# Reading a nanobody interface on an archaeal ferredoxin subunit

A tryptophan, set on a strand among hydrophobic and histidine-bearing loops, was the most distinctive residue of this site. It belonged to the target, the non-heme iron oxygenase ferredoxin subunit from Candidatus Bathyarchaeota archaeon. The binder was a nanobody of 117 residues. All structures and outcomes here were computed, and none was measured experimentally.

Target sequence: MADQLHKNQSYAFGTSRDNRSQRETPNRLKTGASHSLAKLVKIAEKRDLTEGSGRVVNVEGRSIALFRVKDEYFALANVCLHRGGPLGEGSLNGSTITCPWHGWKFDVRTGSFTVIPTLKVTTYKVREQNGSVMVEIP

Starting nanobody: EVQLVESGGGLVQPGGSLRLSCVGSGRPSDYFLMGWYRQAPGQEPEFLARIFRGNIIQYADSVKGRFTISRDLAKSTVYLQMDYLKPEDTAVYYCNAFQPDTLYLAWGQGTQVTVSS

Co-folded model of the target and the binder:
Amino acid sequence: MADQLHKNQSYAFGTSRDNRSQRETPNRLKTGASHSLAKLVKIAEKRDLTEGSGRVVNVEGRSIALFRVKDEYFALANVCLHRGGPLGEGSLNGSTITCPWHGWKFDVRTGSFTVIPTLKVTTYKVREQNGSVMVEIP
Amino acid sequence: EVQLVESGGGLVQPGGSLRLSCVGSGRPSDYFLMGWYRQAPGQEPEFLARIFRGNIIQYADSVKGRFTISRDLAKSTVYLQMDYLKPEDTAVYYCNAFQPDTLYLAWGQGTQVTVSS
């Protein structure tokens, strides 16, 4: 194991930081840039998801893997980096989801692939409102 | 078992260029990705660049515009072209390659790059 290299990889590859593609040019800066540029969409009731489990939720054409770990909720794109396996149908152990197709493992909190932590599945910000689980959709 | 060997390191003046090579015992197309990292003494390892099987390339912000990753499939080799080198680029440079079927991440032994006036 490349112990030191593993630990640093999760931040050296910040795709959002090196991609001006996530940002419009200054003269195309979105109205309300100081406010939310994403919308909140309800994806579950808190009671509907068992502690330590995950499920797949389809919302606005997106397949999202939703997980509950120690009464916190985490959301990833439901697409394994290997060949697209459905992460939300995998086996969750602590904060680690194992893809059901070829056993790749990801940290549900960060989306990081455990073997190469700087390689990540897309995550969605999750909020809890009035017993509902909401996700920010860009 | 995959073996990776880096070469091309050495001493170079600030502003200079070096081209690192990483030769693998398998074909580069046999791996999901190959990448370059570096580690300076007393610092955490740093991701620099990677190239995926489908020729998608990713760079760390710290080297974008100065470093270029490429590969030669016929020679089973991945390159790191490093331009406009700075003293802060001094480190041991490592390549790696990831085998998806075995979940194995192979590392080379490293090549020293020293940027000094």

Residues were numbered sequentially along each chain, without an antibody numbering scheme. Each round swapped one or two nanobody residues and was compared with the current lead, initially the starting design.

## Round 1: arginine in place of Phe98, valine in place of Pro100

In CDR3, Phe98 lay against the target's Trp104, Phe113, Val115 and Ile116, while Pro100 grazed the target's His82 and Trp104. With both swapped, predicted binding was far weaker, and no reliable pose emerged. A charge would be poorly accommodated in that hydrophobic cluster, and losing proline could loosen the loop, but the two effects could not be separated.

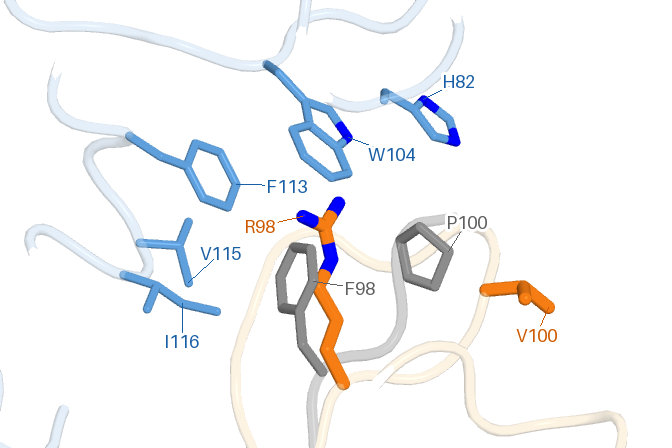
Arginine in place of Phe98 and valine in place of Pro100, overlaid on the earlier pose near target His82, Trp104, Phe113, Val115 and Ile116, with old side chains gray, new ones orange and target residues blue. In every panel, a dashed line is a polar contact in that particular model; the text goes by what most predictions agree on, which may be fewer bonds.

## Round 2: isoleucine in place of Phe32

The CDR1 residue Phe32 rested on the target's His82 and Trp104. Isoleucine was predicted to be severely damaging, leaving the binding position uncertain. It kept the hydrophobic character, so the flat ring may have been what suited those aromatic neighbors.

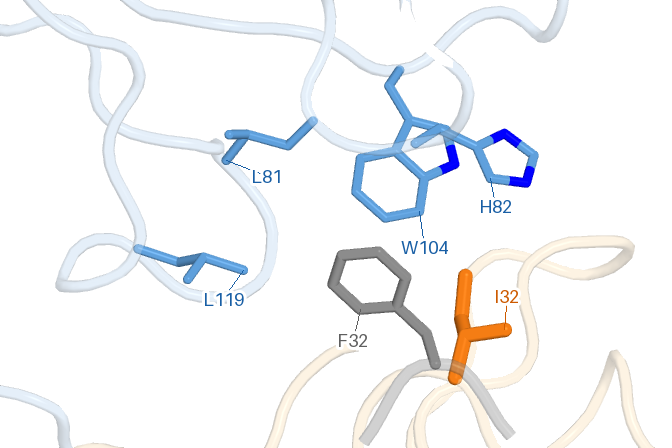
Isoleucine in place of Phe32, with target Leu81, His82, Trp104 and Leu119.

## Round 3: tyrosine in place of Phe98

This swap added only a hydroxyl to the ring nestled among the target's Trp104, Phe113, Val115 and Ile116. The variant ranked far worse and could not be placed dependably. The cluster probably offered little room or hydrogen bonding for a polar tip, which would also disfavor arginine.

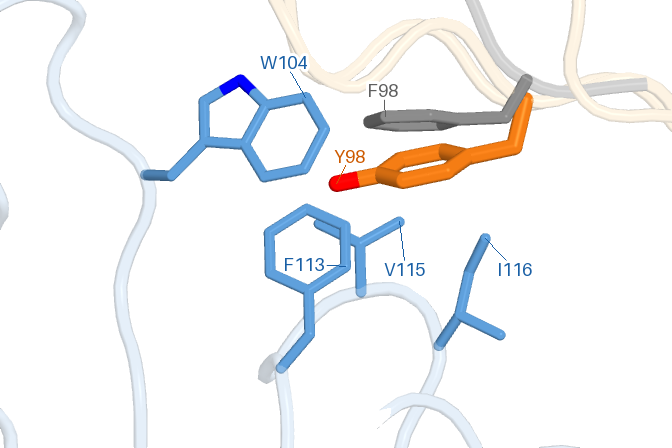
Tyrosine in place of Phe98, overlaid on the earlier pose with target Trp104, Phe113, Val115 and Ile116.

## Round 4: arginine in place of Leu105

Leu105, in CDR3, leaned on the target's Ile116. Arginine was predicted to impair binding greatly, and no convincing complex formed in the model. A long, charged side chain was probably a poor substitute for leucine's snug hydrocarbon contact.

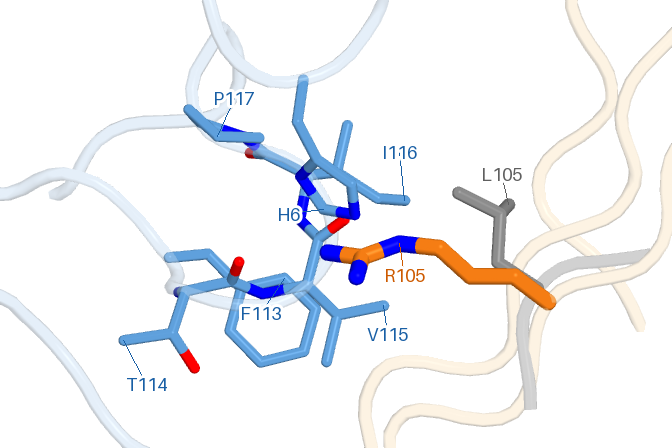
Arginine in place of Leu105, overlaid on the earlier pose near target His6, Phe113, Val115 and Ile116.

## Round 5: alanine in place of Phe32

Alanine removed the ring that met the target's His82 and Trp104. This was predicted to be very harmful, and the pose became unreliable. A methyl group presumably could not cover the surface that phenylalanine had.

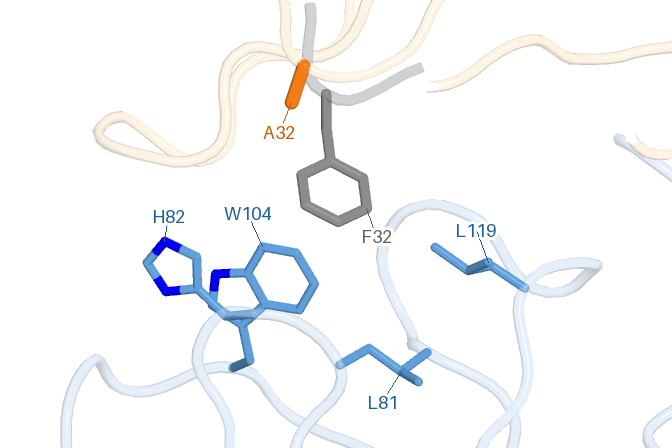
Alanine in place of Phe32, with target Leu81, His82, Trp104 and Leu119.

## Round 6: tryptophan in place of Leu33, valine in place of Gln58

Leu33 of CDR1 contacted the target's Ile116, and Gln58 of CDR2 only brushed the target's Leu119. Together the swaps ranked much worse, without a trustworthy pose. The bulky indole may have crowded Ile116, although the valine could also have contributed.

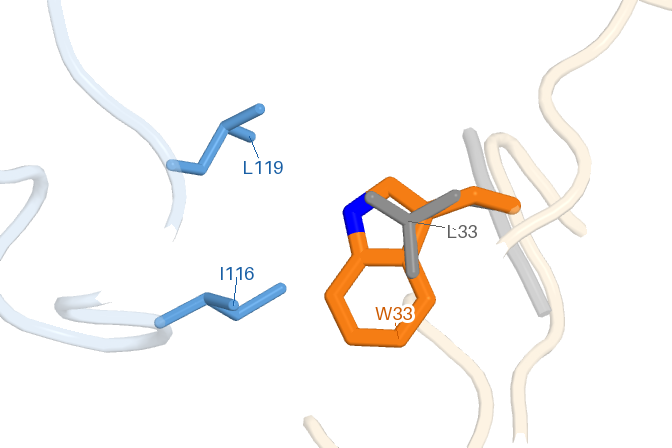
Tryptophan in place of Leu33, overlaid on the earlier pose with target Ile116 and Leu119.

## Round 7: tryptophan in place of Phe32, tyrosine in place of Leu105

Both swaps enlarged a contact residue: Phe32 had met the target's His82 and Trp104, and Leu105 its Ile116. Predicted binding fell sharply, and the nanobody's placement was unresolved. Crowding was plausible at either position.

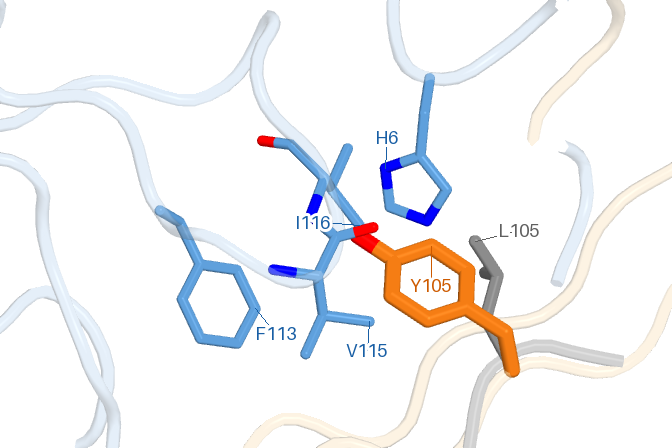
Tyrosine in place of Leu105, overlaid on the earlier pose with target His6, Phe113, Val115 and Ile116.

## Round 8: leucine in place of Phe32, isoleucine in place of Leu105

Here the ring facing the target's His82 and Trp104 became aliphatic, and the leucine facing its Ile116 became an isomer. The pair was predicted to be strongly damaging and gave no credible pose. Hydrophobicity was retained, which pointed toward shape, though not to either swap in particular.

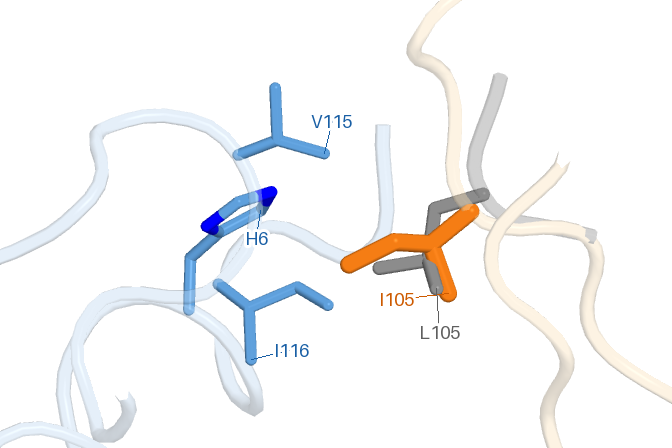
Isoleucine in place of Leu105, overlaid on the earlier pose with target His6, Val115 and Ile116.

## Round 9: isoleucine in place of Leu105

On its own, this swap merely moved the branch point of the side chain touching the target's Ile116. It ranked far worse, again with no dependable pose. Branching next to the backbone may have spoiled the fit or the loop's conformation. This swap could therefore have accounted for round 8, leaving the effect of leucine at position 32 unknown.

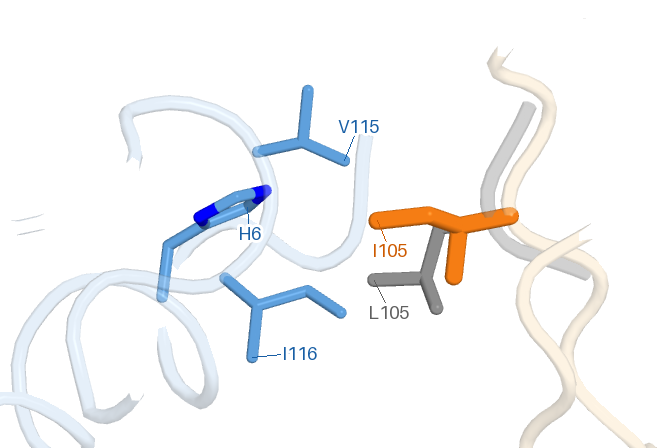
Isoleucine in place of Leu105 as a single swap, overlaid on the earlier pose with target His6, Val115 and Ile116.

## Round 10: tryptophan in place of Phe32

Tryptophan alone offered a larger ring system to the target's His82 and Trp104. Predicted binding was much weaker, and the complex was poorly defined. Since smaller side chains had also fared badly, the position seemed to require phenylalanine's particular size and shape.

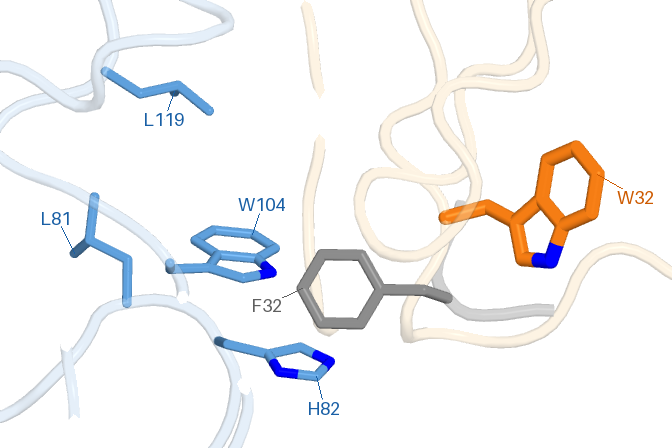
Tryptophan in place of Phe32, with target Leu81, His82, Trp104 and Leu119.

## Round 11: tyrosine in place of Leu105

The other half of round 7 exchanged the leucine beside the target's Ile116 for a phenol ring. It was predicted to be highly harmful, with no settled pose. Charged, differently branched and aromatic replacements had all lost heavily, suggesting a close fit around leucine.

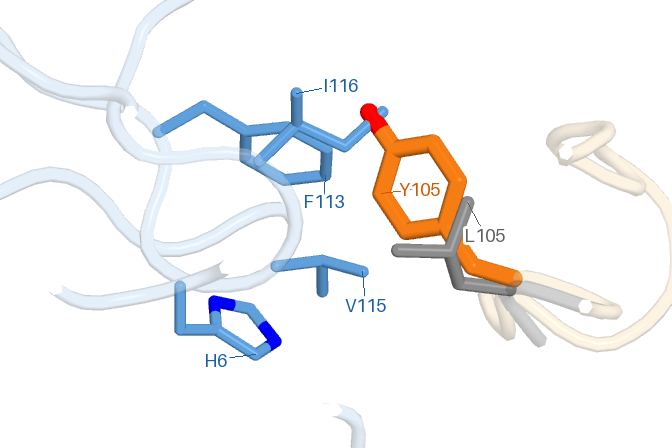
Tyrosine in place of Leu105 as a single swap, overlaid on the earlier pose with target His6, Phe113, Val115 and Ile116.

## Round 12: tyrosine in place of Leu33

Leu33 had made its contact with the target's Ile116. Tyrosine was predicted to impair binding. It kept that contact and reached the target's Leu119 too, but the pose shifted. Accommodating the ring may have cost more elsewhere than the added contact repaid.

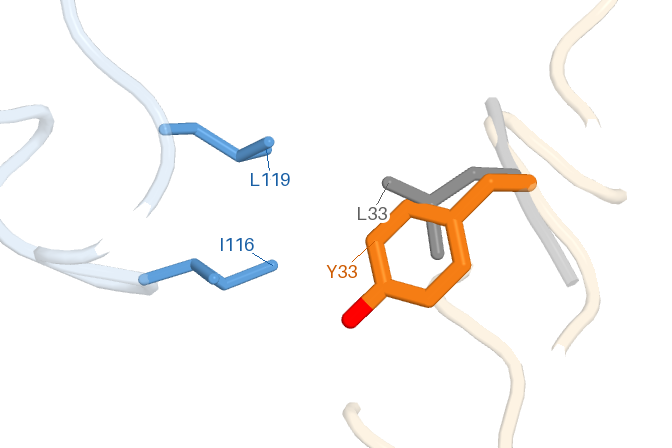
Tyrosine in place of Leu33, with the old binder overlaid on the new pose near target Ile116 and Leu119.

## Round 13: valines in place of Phe32 and Phe52

Phe32 covered the target's His82 and Trp104, while Phe52 in CDR2 sat against the target's Leu119. The double swap ranked far worse and lacked a reliable pose. Losing the ring at position 32 could have been enough, so the importance of Phe52 remained open.

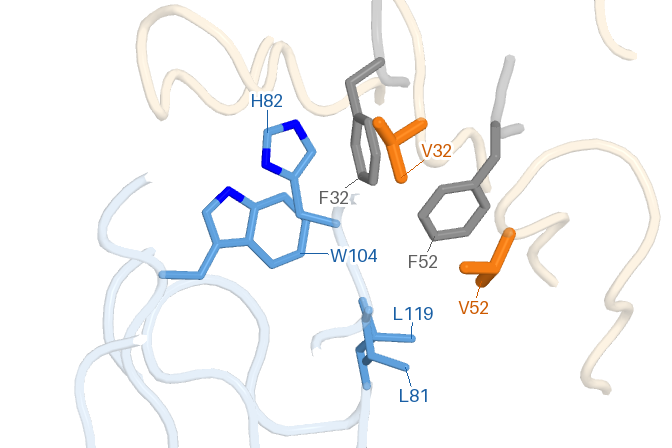
Valines in place of Phe32 and Phe52, with target Leu81, His82, Trp104 and Leu119.

## Round 14: threonine in place of Gly54

Gly54, in CDR2, had no consistent contact with the target. Threonine was predicted to be advantageous, and this variant became the current lead. The pose shifted, but Thr54 made no lasting contact either, so contacts did not explain the gain. Replacing flexible glycine may have restricted the loop usefully.

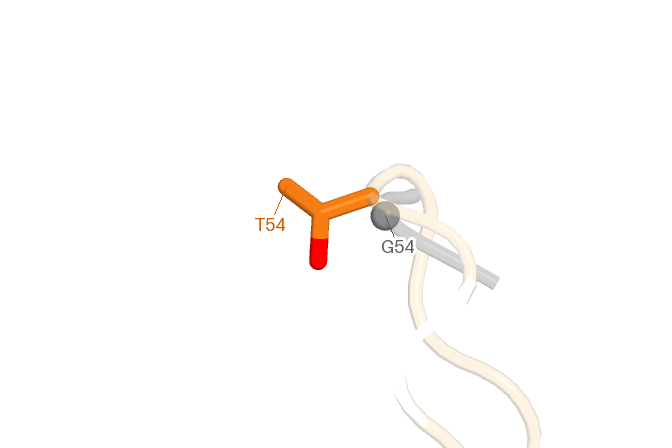
Threonine in place of Gly54, with no target residue near enough to be drawn.

## Round 15: phenylalanine in place of Leu33

In the lead now carrying Thr54, Leu33 still touched the target's Ile116. With phenylalanine, predicted binding was weaker. The ring reached both Ile116 and Leu119 of the target, but the nanobody adopted a different pose. As this ring lacked tyrosine's hydroxyl, bulk was the likelier shared problem, consistent with the tryptophan variant too.

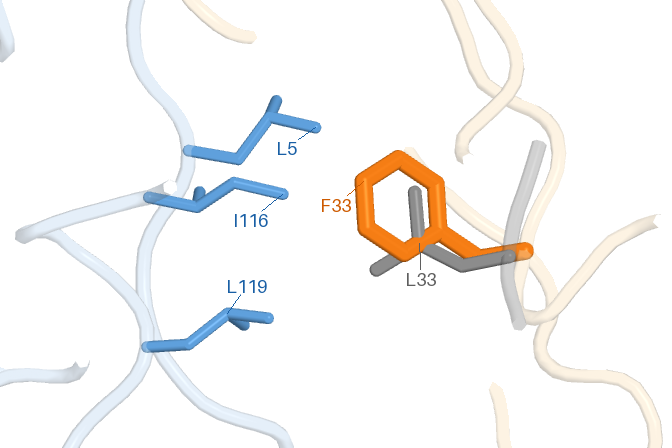
Phenylalanine in place of Leu33, with the old binder overlaid on the new pose near target Leu5, Ile116 and Leu119.

## Round 16: methionine in place of Leu103

Leu103 of CDR3 lay on the target's Trp104. Methionine was predicted to improve binding and joined Thr54 in the current lead. In a shifted pose, it retained Trp104 and also touched the target's Phe113. Its flexible, unbranched, sulfur-containing chain may have conformed better to that aromatic surface.

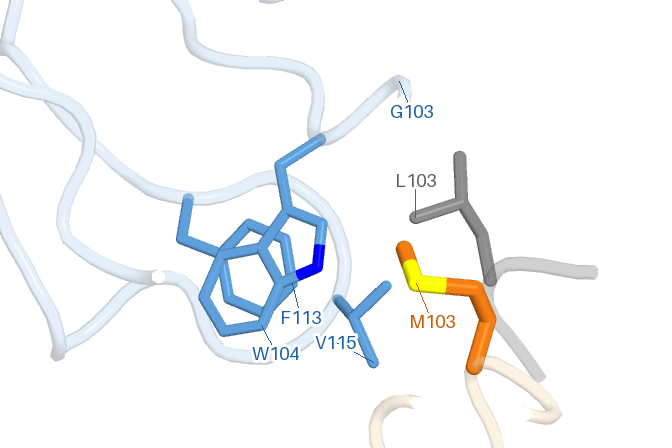
Methionine in place of Leu103, with target Gly103, Trp104, Phe113 and Val115.

## Round 17: leucine in place of Tyr31, phenylalanine in place of Gln99

Neither Tyr31 in CDR1 nor Gln99 in CDR3 touched the target consistently. The pair of swaps ranked better, and both were carried into the current lead. Neither new residue gained a stable contact, and as the pose shifted, Met103 lost its contact with the target's Phe113. The contacts left the gain unexplained. An indirect effect on the neighboring Phe32 and Phe98 was possible, but neither swap could be credited alone.

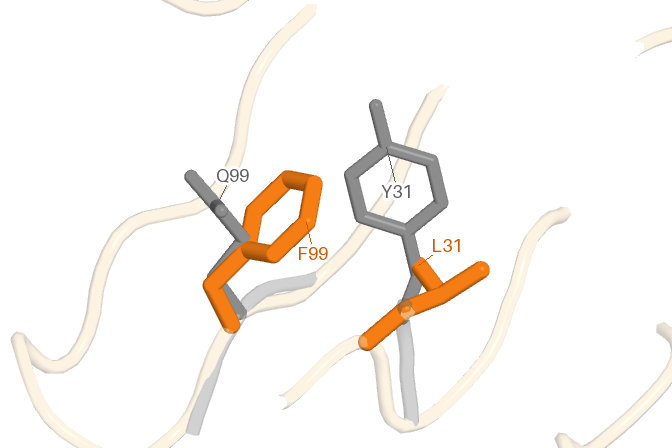
Leucine in place of Tyr31 and phenylalanine in place of Gln99, with no target residue near enough to be drawn.

## Round 18: lysine in place of Arg50

Arg50, in CDR2, formed a hydrogen bond to the target's Thr118 and lay against its Leu119. Lysine was predicted to be very damaging and yielded no convincing pose. The charge was preserved, so the reach and hydrogen-bonding geometry of arginine's flat guanidinium group probably mattered.

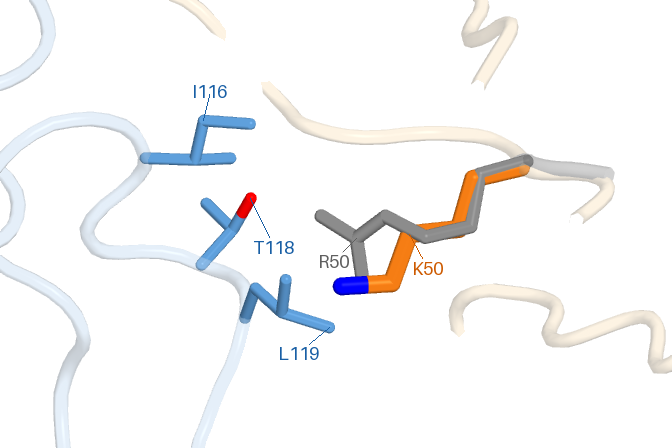
Lysine in place of Arg50, overlaid on the earlier pose with target Ile116, Thr118 and Leu119.

## The resulting design

The best design was the lead from round 17, carrying Leu31, Thr54, Phe99 and Met103. It ranked far better than the start, and its interface was predicted with confidence.

Final nanobody: EVQLVESGGGLVQPGGSLRLSCVGSGRPSDLFLMGWYRQAPGQEPEFLARIFRTNIIQYADSVKGRFTISRDLAKSTVYLQMDYLKPEDTAVYYCNAFFPDTMYLAWGQGTQVTVSS

Its framework met the target differently. The nanobody's Tyr37 hydrogen-bonded to target Thr118, which its Phe47 also touched, while its Gln39, Tyr94 and Trp107 met the target's helical Leu5, Ala2 and His6, respectively. In CDR3, Pro100 now rested on target His82 and Trp104, and Leu105 also reached target Val115.

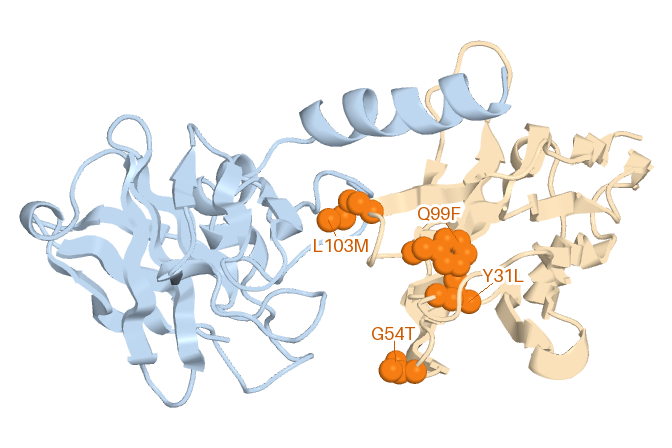
The whole final complex, with the target pale blue, the nanobody pale orange and side chains that differ from the start as orange spheres.

## What this target wanted from a binder

The predictions favored closely fitted hydrophobic side chains around the target's Trp104 and Ile116. On the nanobody, that meant phenylalanine at 32 against target His82 and Trp104, and phenylalanine at 98 against target Trp104, Phe113, Val115 and Ile116. They favored leucines at 33 and 105 beside target Ile116, methionine at 103 on target Trp104, and arginine at 50 to hydrogen-bond with target Thr118.

The predictions argued against resizing the nanobody's Phe32, adding polarity at 98, putting rings at 33, or using arginine, isoleucine or tyrosine at 105. Even lysine at 50 was too great a departure. The nanobody's Arg53 stayed near the like-charged target Arg83, a possible liability that went untested. Apart from Met103, the favored swaps lay beside the contact residues, at 54 and jointly at 31 and 99, and left the closely fitted core in place.